Researcher: The target is a carrier domain-containing protein from Pseudomonadota: MTSPATPAPGEPPNAPGDATEVRDTSSAPSPVPRALATAYVAPRNALEAQLARLWESVLAVVPIGVDDDFFDLGGESLHAFALISRVQRDLGVTLSPRDLFACSTVSAMAVAVGERRLER

The starting design is a 66-residue minibinder: SKELEKMKEAFLEELHELYIEALEEFKKKNPDDVSPEILKKLKRIMRMMVQSHEVGDEAFEEILKQ

The two are predicted to dock like this:
Amino acid sequence: MTSPATPAPGEPPNAPGDATEVRDTSSAPSPVPRALATAYVAPRNALEAQLARLWESVLAVVPIGVDDDFFDLGGESLHAFALISRVQRDLGVTLSPRDLFACSTVSAMAVAVGERRLER
Amino acid sequence: SKELEKMKEAFLEELHELYIEALEEFKKKNPDDVSPEILKKLKRIMRMMVQSHEVGDEAFEEILKQ
């Protein structure tokens, strides 16, 4: 006789309990803009533009300059994993974490991606 | 899926290798020669490894749905 009414299916899915601690995290931090000391540099070619858009999507930061550093933009392990996966899917190029640490800007990544597209 | 698990495993293995390499590089330098860039790189790699272990497999699967 020890069965308290624990399961209540259809009970409140609208309890915004943990989601209510949203003081500063819920606000789309759009366009907390780059928060970087370096100046914004716009994409200079189609590949840089395409990569910048992938970075913006993964990091939820807009705009991203091509010389902005991934880690200074707040890039973390999940962002890196997503970015590497999206580059593989959308551009057909395999990158690794080593590539990200060596080419941590859109401009450097564009060079690496372009070189790998030219490999035979 | 199997492909996701292989990607995650490869990602984590390379992070581990990068950590070892960065730590060895850091140890080889004199304390006065350690540049902020090397410290920053090591800190970034360590942070990424710790985050990968903290968030677990479900977070990796979730981020790919985006």

Where do they meet?

Modeller: On a mostly helical patch of the target, where Phe71, Leu78, Phe81, Pro97 and Phe101 offer nonpolar surface, bordered by charged Asp69, Asp72 and Arg98. All three binder helices contribute. The target residues we discuss are numbered 69 or higher; lower numbers belong to the binder. Every structure and outcome here is a computed assessment of the interface, not a measurement. Each trial is compared with the reference, the best design so far.

Researcher: What happens with Glu14 to Arg together with Arg44 to Ala?

Modeller: The modelled interface deteriorates. Arg14 loses glutamate's salt bridge to the target's Arg98 and brings a like charge near it. Ala44 keeps contact with Phe101 but gives up Phe71 and the salt bridges to Asp69 and Asp72. Either mutation could be responsible.

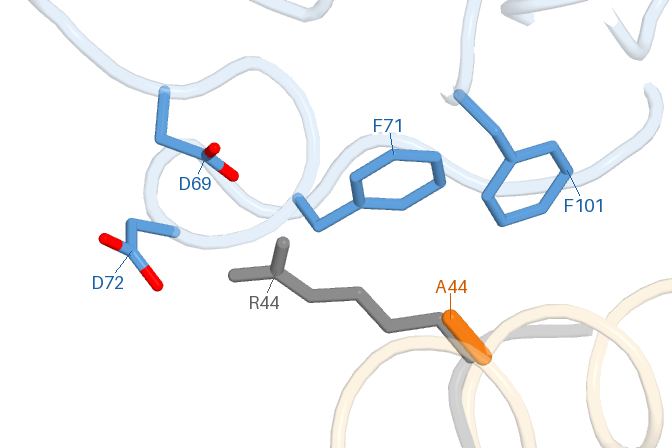
Arg44 to Ala beside Asp69, Phe71, Asp72 and Phe101, with the old side chain gray, the new one orange and target residues blue. Dashes in these pictures mark polar contacts in a single prediction; the text counts only contacts that most of the models share.

Researcher: And Leu18 to Asn, in the first helix?

Modeller: That is predicted to be harmful. Leucine lies against the target's Pro97, Arg98 and Phe101, while asparagine reaches only Arg98. A polar amide probably covers this greasy patch poorly.

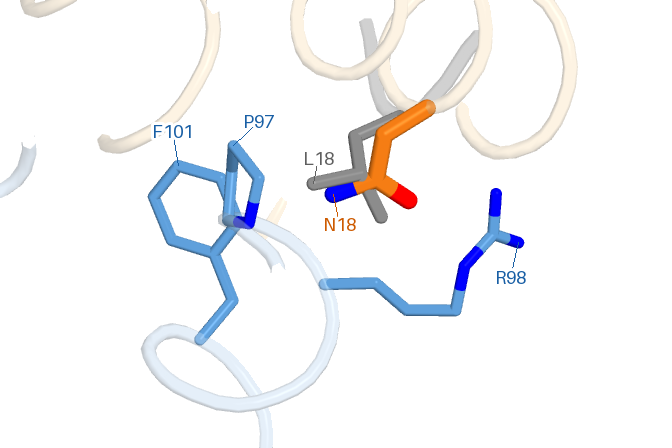
Leu18 to Asn, with the target's Pro97, Arg98 and Phe101.

Researcher: In the second helix, what about Arg44 to Leu plus Met48 to Gln?

Modeller: We expect a much weaker binder, with no reliable placement on the target. Leucine cannot form Arg44's salt bridges, and glutamine puts a polar group where methionine nestles among Phe71, Ser77, Ala80 and Phe101. Both are plausible costs, but this trial cannot separate them.

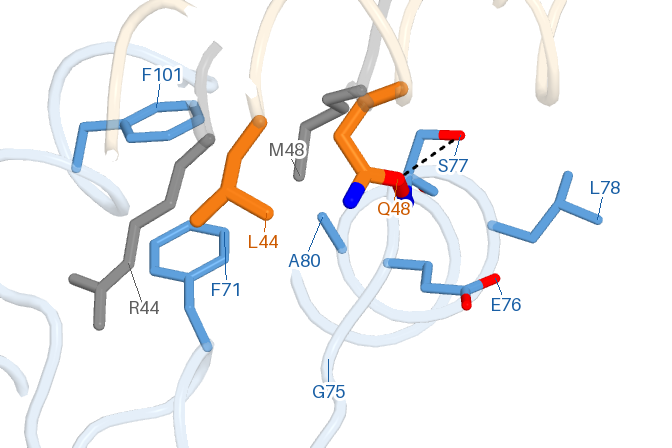
Met48 to Gln and Arg44 to Leu, near the target's Phe71, Ser77, Ala80 and Phe101.

Researcher: How does Met7 to Trp fare?

Modeller: The modelled interface gets worse. Methionine in the first helix touches the target's Phe81 and Ser85; tryptophan keeps Phe81 but trades Ser85 for Ile84. The rigid ring may fit less comfortably than a flexible chain.

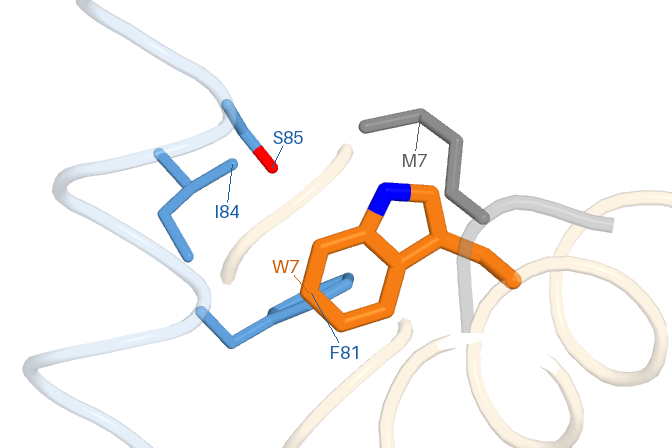
Met7 to Trp, with the target's Phe81, Ile84 and Ser85.

Researcher: Take Glu5 to Arg with Leu64 to Tyr.

Modeller: The modelled interface improves, and this becomes the reference. Neither residue at position 5 makes lasting contact with the target. Tyr64, in the third helix, rests on Phe81 as leucine does, and the binder's Gln66 gains a backbone hydrogen bond to Arg89. Aromatic packing may help, though a charge effect from Arg5 cannot be excluded.

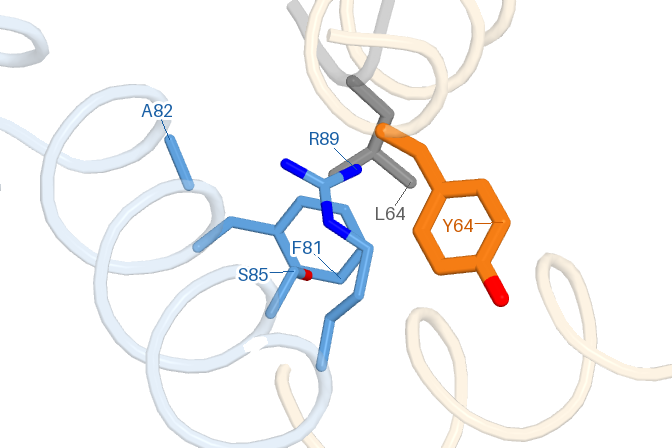
Leu64 to Tyr, with the target's Phe81, Ala82, Ser85 and Arg89.

Researcher: What about Phe60 to Arg and Ile63 to Ser?

Modeller: The pair is predicted to be very harmful, leaving the binding pose uncertain. In the reference, Phe60 covers the target's Leu78 and Phe81, and Ile63 meets Phe81 and Ala82. Charged and polar replacements presumably strip the third helix of its hydrophobic grip.

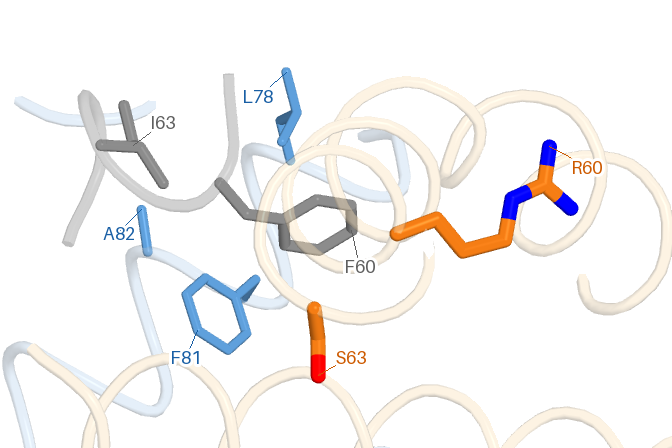
Ile63 to Ser and Phe60 to Arg, laid onto the earlier design's pose beside the target's Leu78, Phe81 and Ala82.

Researcher: And Ile63 to Leu alone?

Modeller: The modelled interface deteriorates sharply. Leucine keeps Ala82 but shifts from Phe81 to Leu78. Although the binder's Ser52 gains a hydrogen bond to Ser77, Met7 loses Ser85 and Gln66 loses its bond to Arg89. Leucine's different branching may nudge the binder out of position.

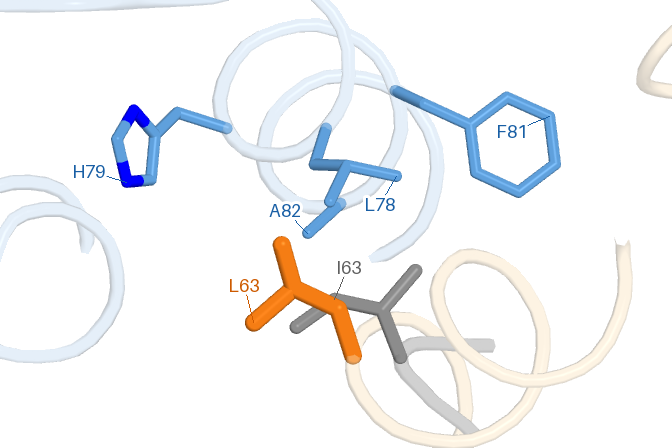
Ile63 to Leu, with the target's Leu78, His79, Phe81 and Ala82.

Researcher: What does Glu14 to Phe do?

Modeller: It is expected to give a far weaker binder. The ring still touches the target's Ser96 and Pro97, but the packing and salt bridge with Arg98 disappear. Elsewhere, Met48 loses Ala80, while Gln51, Ile63 and Tyr64 gain contacts. A bulky hydrophobe may suit this partly polar spot badly.

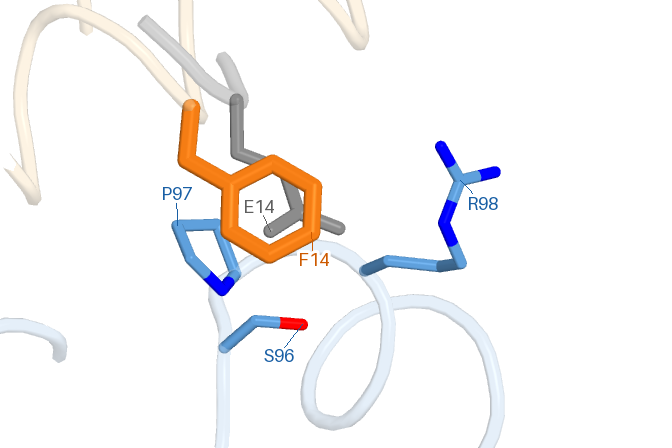
Glu14 to Phe, with the target's Ser96, Pro97 and Arg98.

Researcher: Suppose Leu18 to Asn is paired with Gln66 to Asn.

Modeller: The combination is predicted to be harmful. Asn18 hydrogen-bonds to the target's Arg98 but again abandons Pro97 and Phe101. At the binder's tail, the backbone bond moves from Arg89 to Arg86, and Ile63 loses Phe81. As with Asn18 alone, lost nonpolar packing is a likely cost.

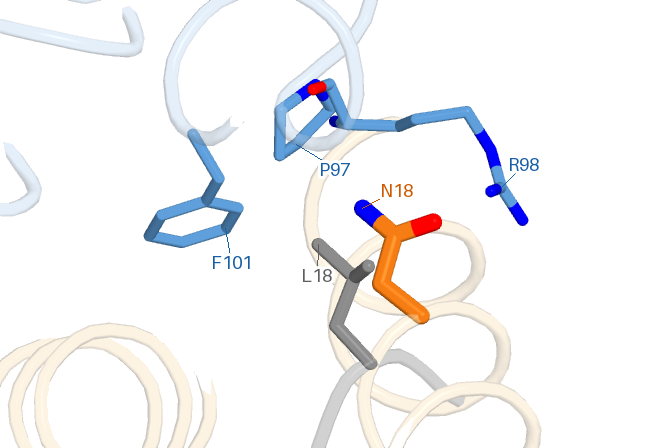
Leu18 to Asn in the paired variant, with the target's Pro97, Arg98 and Phe101.

Researcher: How about Ala59 to Ile, in the third helix?

Modeller: The modelled interface becomes much worse. Both side chains touch the target's Leu78, but Met48 loses Ala80 and Tyr64 loses Phe81, despite new contacts to Ser77, Leu78 and Arg89. I infer that the extra bulk disturbs how the helices sit.

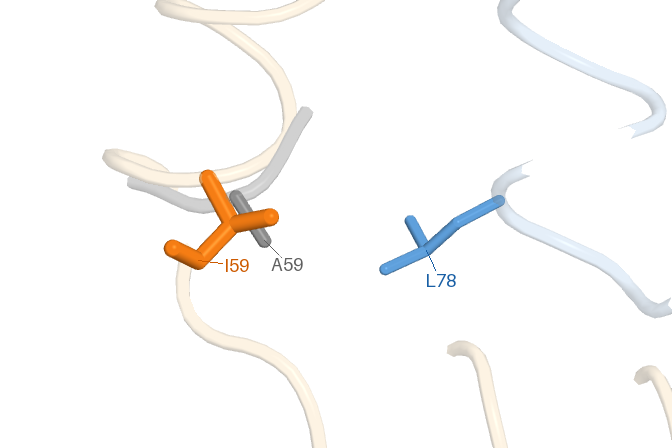
Ala59 to Ile, beside the target's Leu78.

Researcher: And Glu17 to Arg with Ser52 to Asp?

Modeller: A much weaker binder is expected, and no dependable pose emerges. Glu17 only grazes the target's Arg98, while Ser52 has a backbone hydrogen bond with Ser77. Arginine could repel Arg98, and aspartate could be hard to accommodate near Ser77; their shares are unknown.

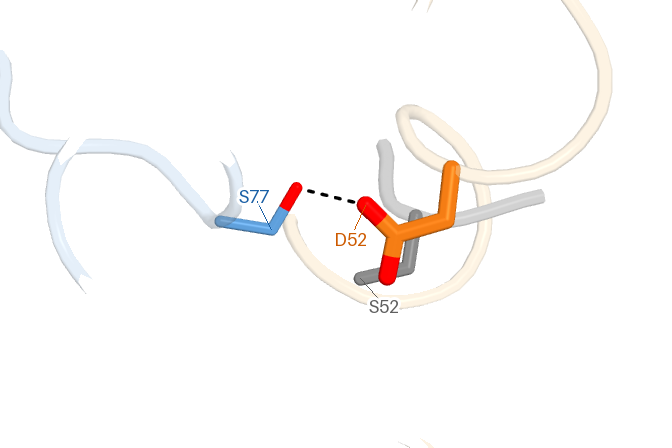
Ser52 to Asp, beside the target's Ser77.

Researcher: What comes of Met48 to Phe?

Modeller: It is predicted to be helpful, and it joins the reference. Phenylalanine keeps methionine's contacts with the target's Phe71, Ser77, Ala80 and Phe101, and also reaches Glu76 and Leu100. Ser52 gains a hydrogen bond to Ser77 and Ile63 meets Leu78, though Arg44 loses its salt bridge to Asp69. The ring probably fills this aromatic-lined hollow more completely.

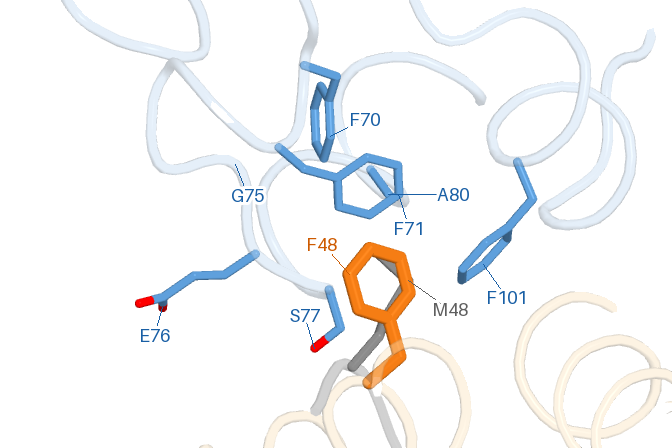
Met48 to Phe, among the target's Phe70, Phe71, Glu76, Ser77, Ala80 and Phe101.

Researcher: Consider Leu15 to Glu and Leu18 to Asp.

Modeller: The modelled interface deteriorates severely, with no trustworthy pose. Both leucines lie on the target's Pro97, and Leu18 also meets Arg98 and Phe101. Burying carboxylates against nonpolar surface is probably too costly, even with an arginine nearby.

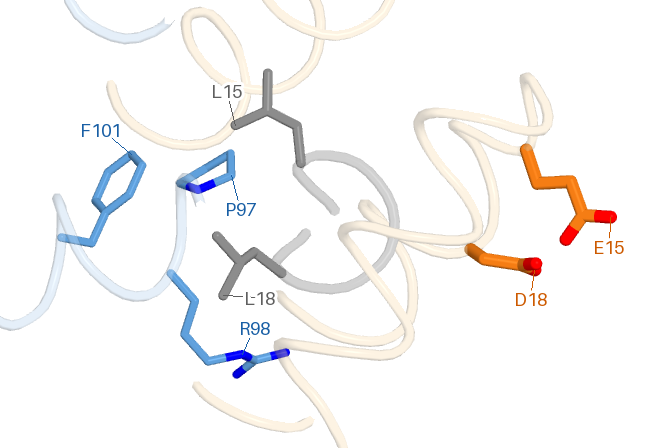
Leu18 to Asp and Leu15 to Glu, laid onto the earlier design's pose beside the target's Pro97, Arg98 and Phe101.

Researcher: What about Glu14 to Gln?

Modeller: This is expected to be a stronger binder, and it becomes the reference. Glutamine keeps only the target's Pro97, dropping Ser96 and the salt bridge to Arg98, so the contacts don't explain the gain. They do suggest that the bridge is dispensable, and that the variants with arginine or phenylalanine here suffer from something more than its loss.

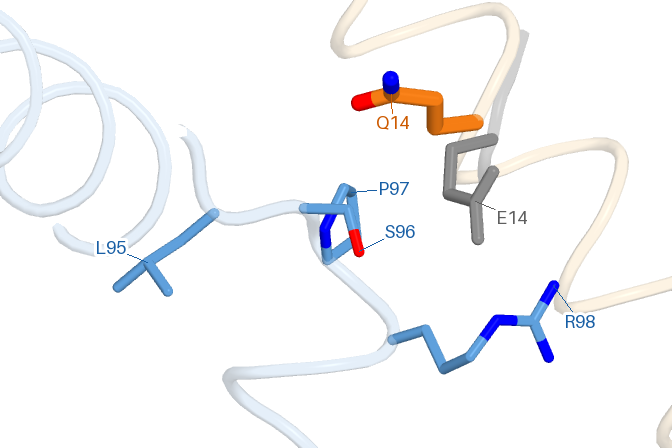
Glu14 to Gln, with the target's Leu95, Ser96, Pro97 and Arg98.

Researcher: And Phe11 to Leu together with Glu21 to Thr?

Modeller: They are predicted to be very harmful, and the binder has no convincing position on the target. Phe11 spans Ser77, Ala80, Phe81, Ile84 and Pro97, a surface leucine may be too small to cover. Threonine also removes Glu21's salt bridge to Arg98, so neither mutation can be singled out.

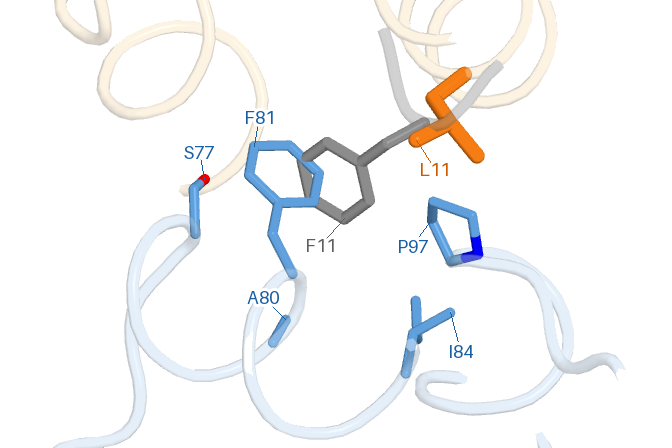
Phe11 to Leu, with the target's Ser77, Ala80, Phe81, Ile84 and Pro97.

Researcher: How do Ile45 to Val and Ile63 to Ala fare?

Modeller: The modelled interface improves, and both enter the reference. Val45, in the second helix, retains the target's Phe101. Ala63 keeps Leu78 but releases His79 and Ala82, and the binder's Gln66 now settles against Ala82. Smaller side chains may allow a closer fit, though the credit belongs to the pair.

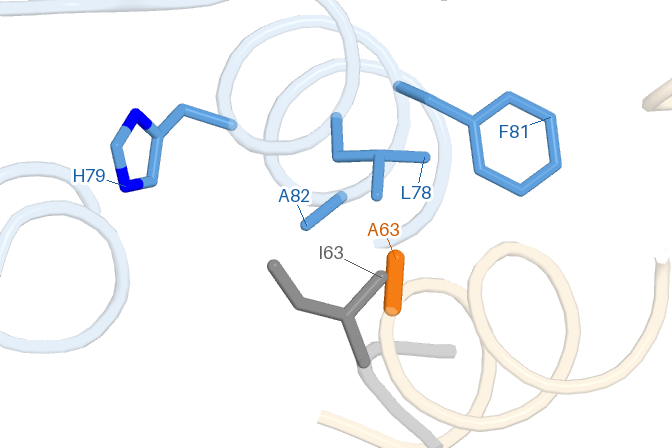
Ile63 to Ala, with the target's Leu78, His79, Phe81 and Ala82.

Researcher: What about Val45 to Phe with Ala59 to Tyr?

Modeller: Expect a far weaker binder. Phe45 still meets the target's Phe101, and Tyr59 leans on Leu78, which alanine only brushes. However, Leu18 loses Phe101, Ala63 loses Leu78 and Gln66 loses Ala82. The rings may crowd out neighboring contacts, consistent with the result for isoleucine at 59.

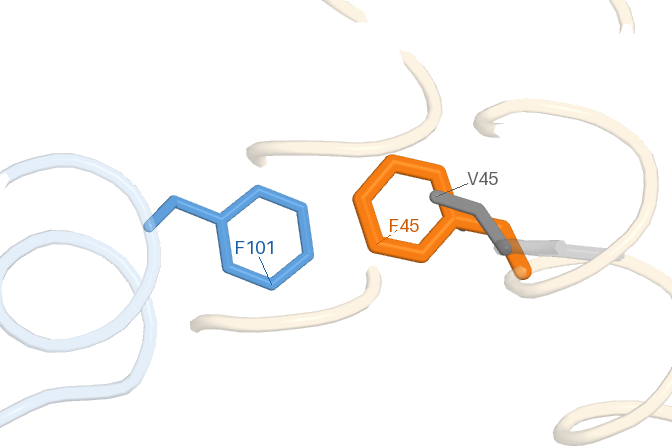
Val45 to Phe beside the target's Phe101, with the old binder laid onto the new pose.

Researcher: And Lys6 to Arg?

Modeller: It is predicted to be harmless but no real gain, so lysine stays. This first-helix position keeps its positive charge, and neither side chain consistently touches the target.

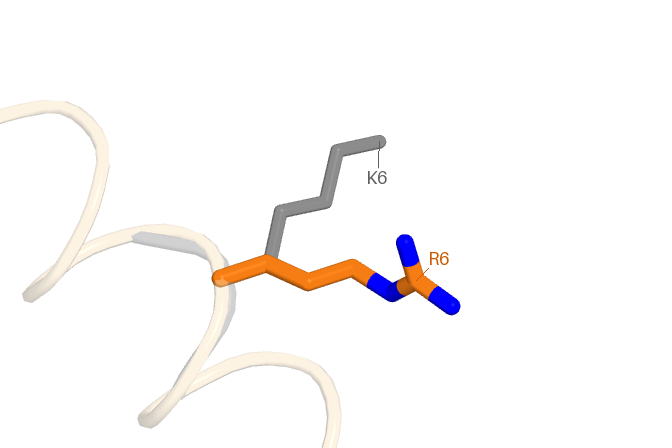
Lys6 to Arg, with no target residue close enough to be drawn.

Researcher: Which design comes out best overall?

Modeller: The one carrying Glu5 to Arg, Glu14 to Gln, Ile45 to Val, Met48 to Phe, Ile63 to Ala and Leu64 to Tyr. Its interface is confidently modelled, and it is expected to be a much stronger binder than the starting design.

Its sequence is: SKELRKMKEAFLEQLHELYIEALEEFKKKNPDDVSPEILKKLKRVMRFMVQSHEVGDEAFEEAYKQ

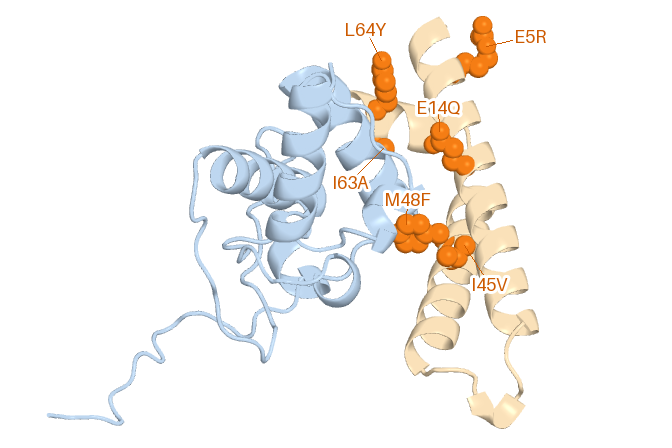
The whole final complex, with the target pale blue, the binder pale orange and side chains that differ from the start as orange spheres.

Researcher: So what does this target want from a binder?

Modeller: The predictions favor a broad hydrophobic face with carefully sized side chains. Phenylalanine at binder position 48 fills the hollow by the target's Phe71 and Phe101, and Leu18 covers Pro97 and Phe101. Flexible Met7 suits the surface by Phe81. Phe11, Leu15, Phe60 and Tyr64 complete the packing over Leu78, Phe81 and Pro97, although their importance is inferred from contacts and paired mutations.

Around that face, the favored design keeps Arg44 opposite Asp69 and Asp72, Glu21 opposite Arg98, and Gln51 and Ser52 hydrogen-bonded to Ser77. Position 14 does best with neutral glutamine, and position 59 with alanine, while valine at 45 and alanine at 63 are favored as a pair. The predictions argue against polar or charged residues on the hydrophobic face, leucine at 63, and added bulk at 7, 14 or 59.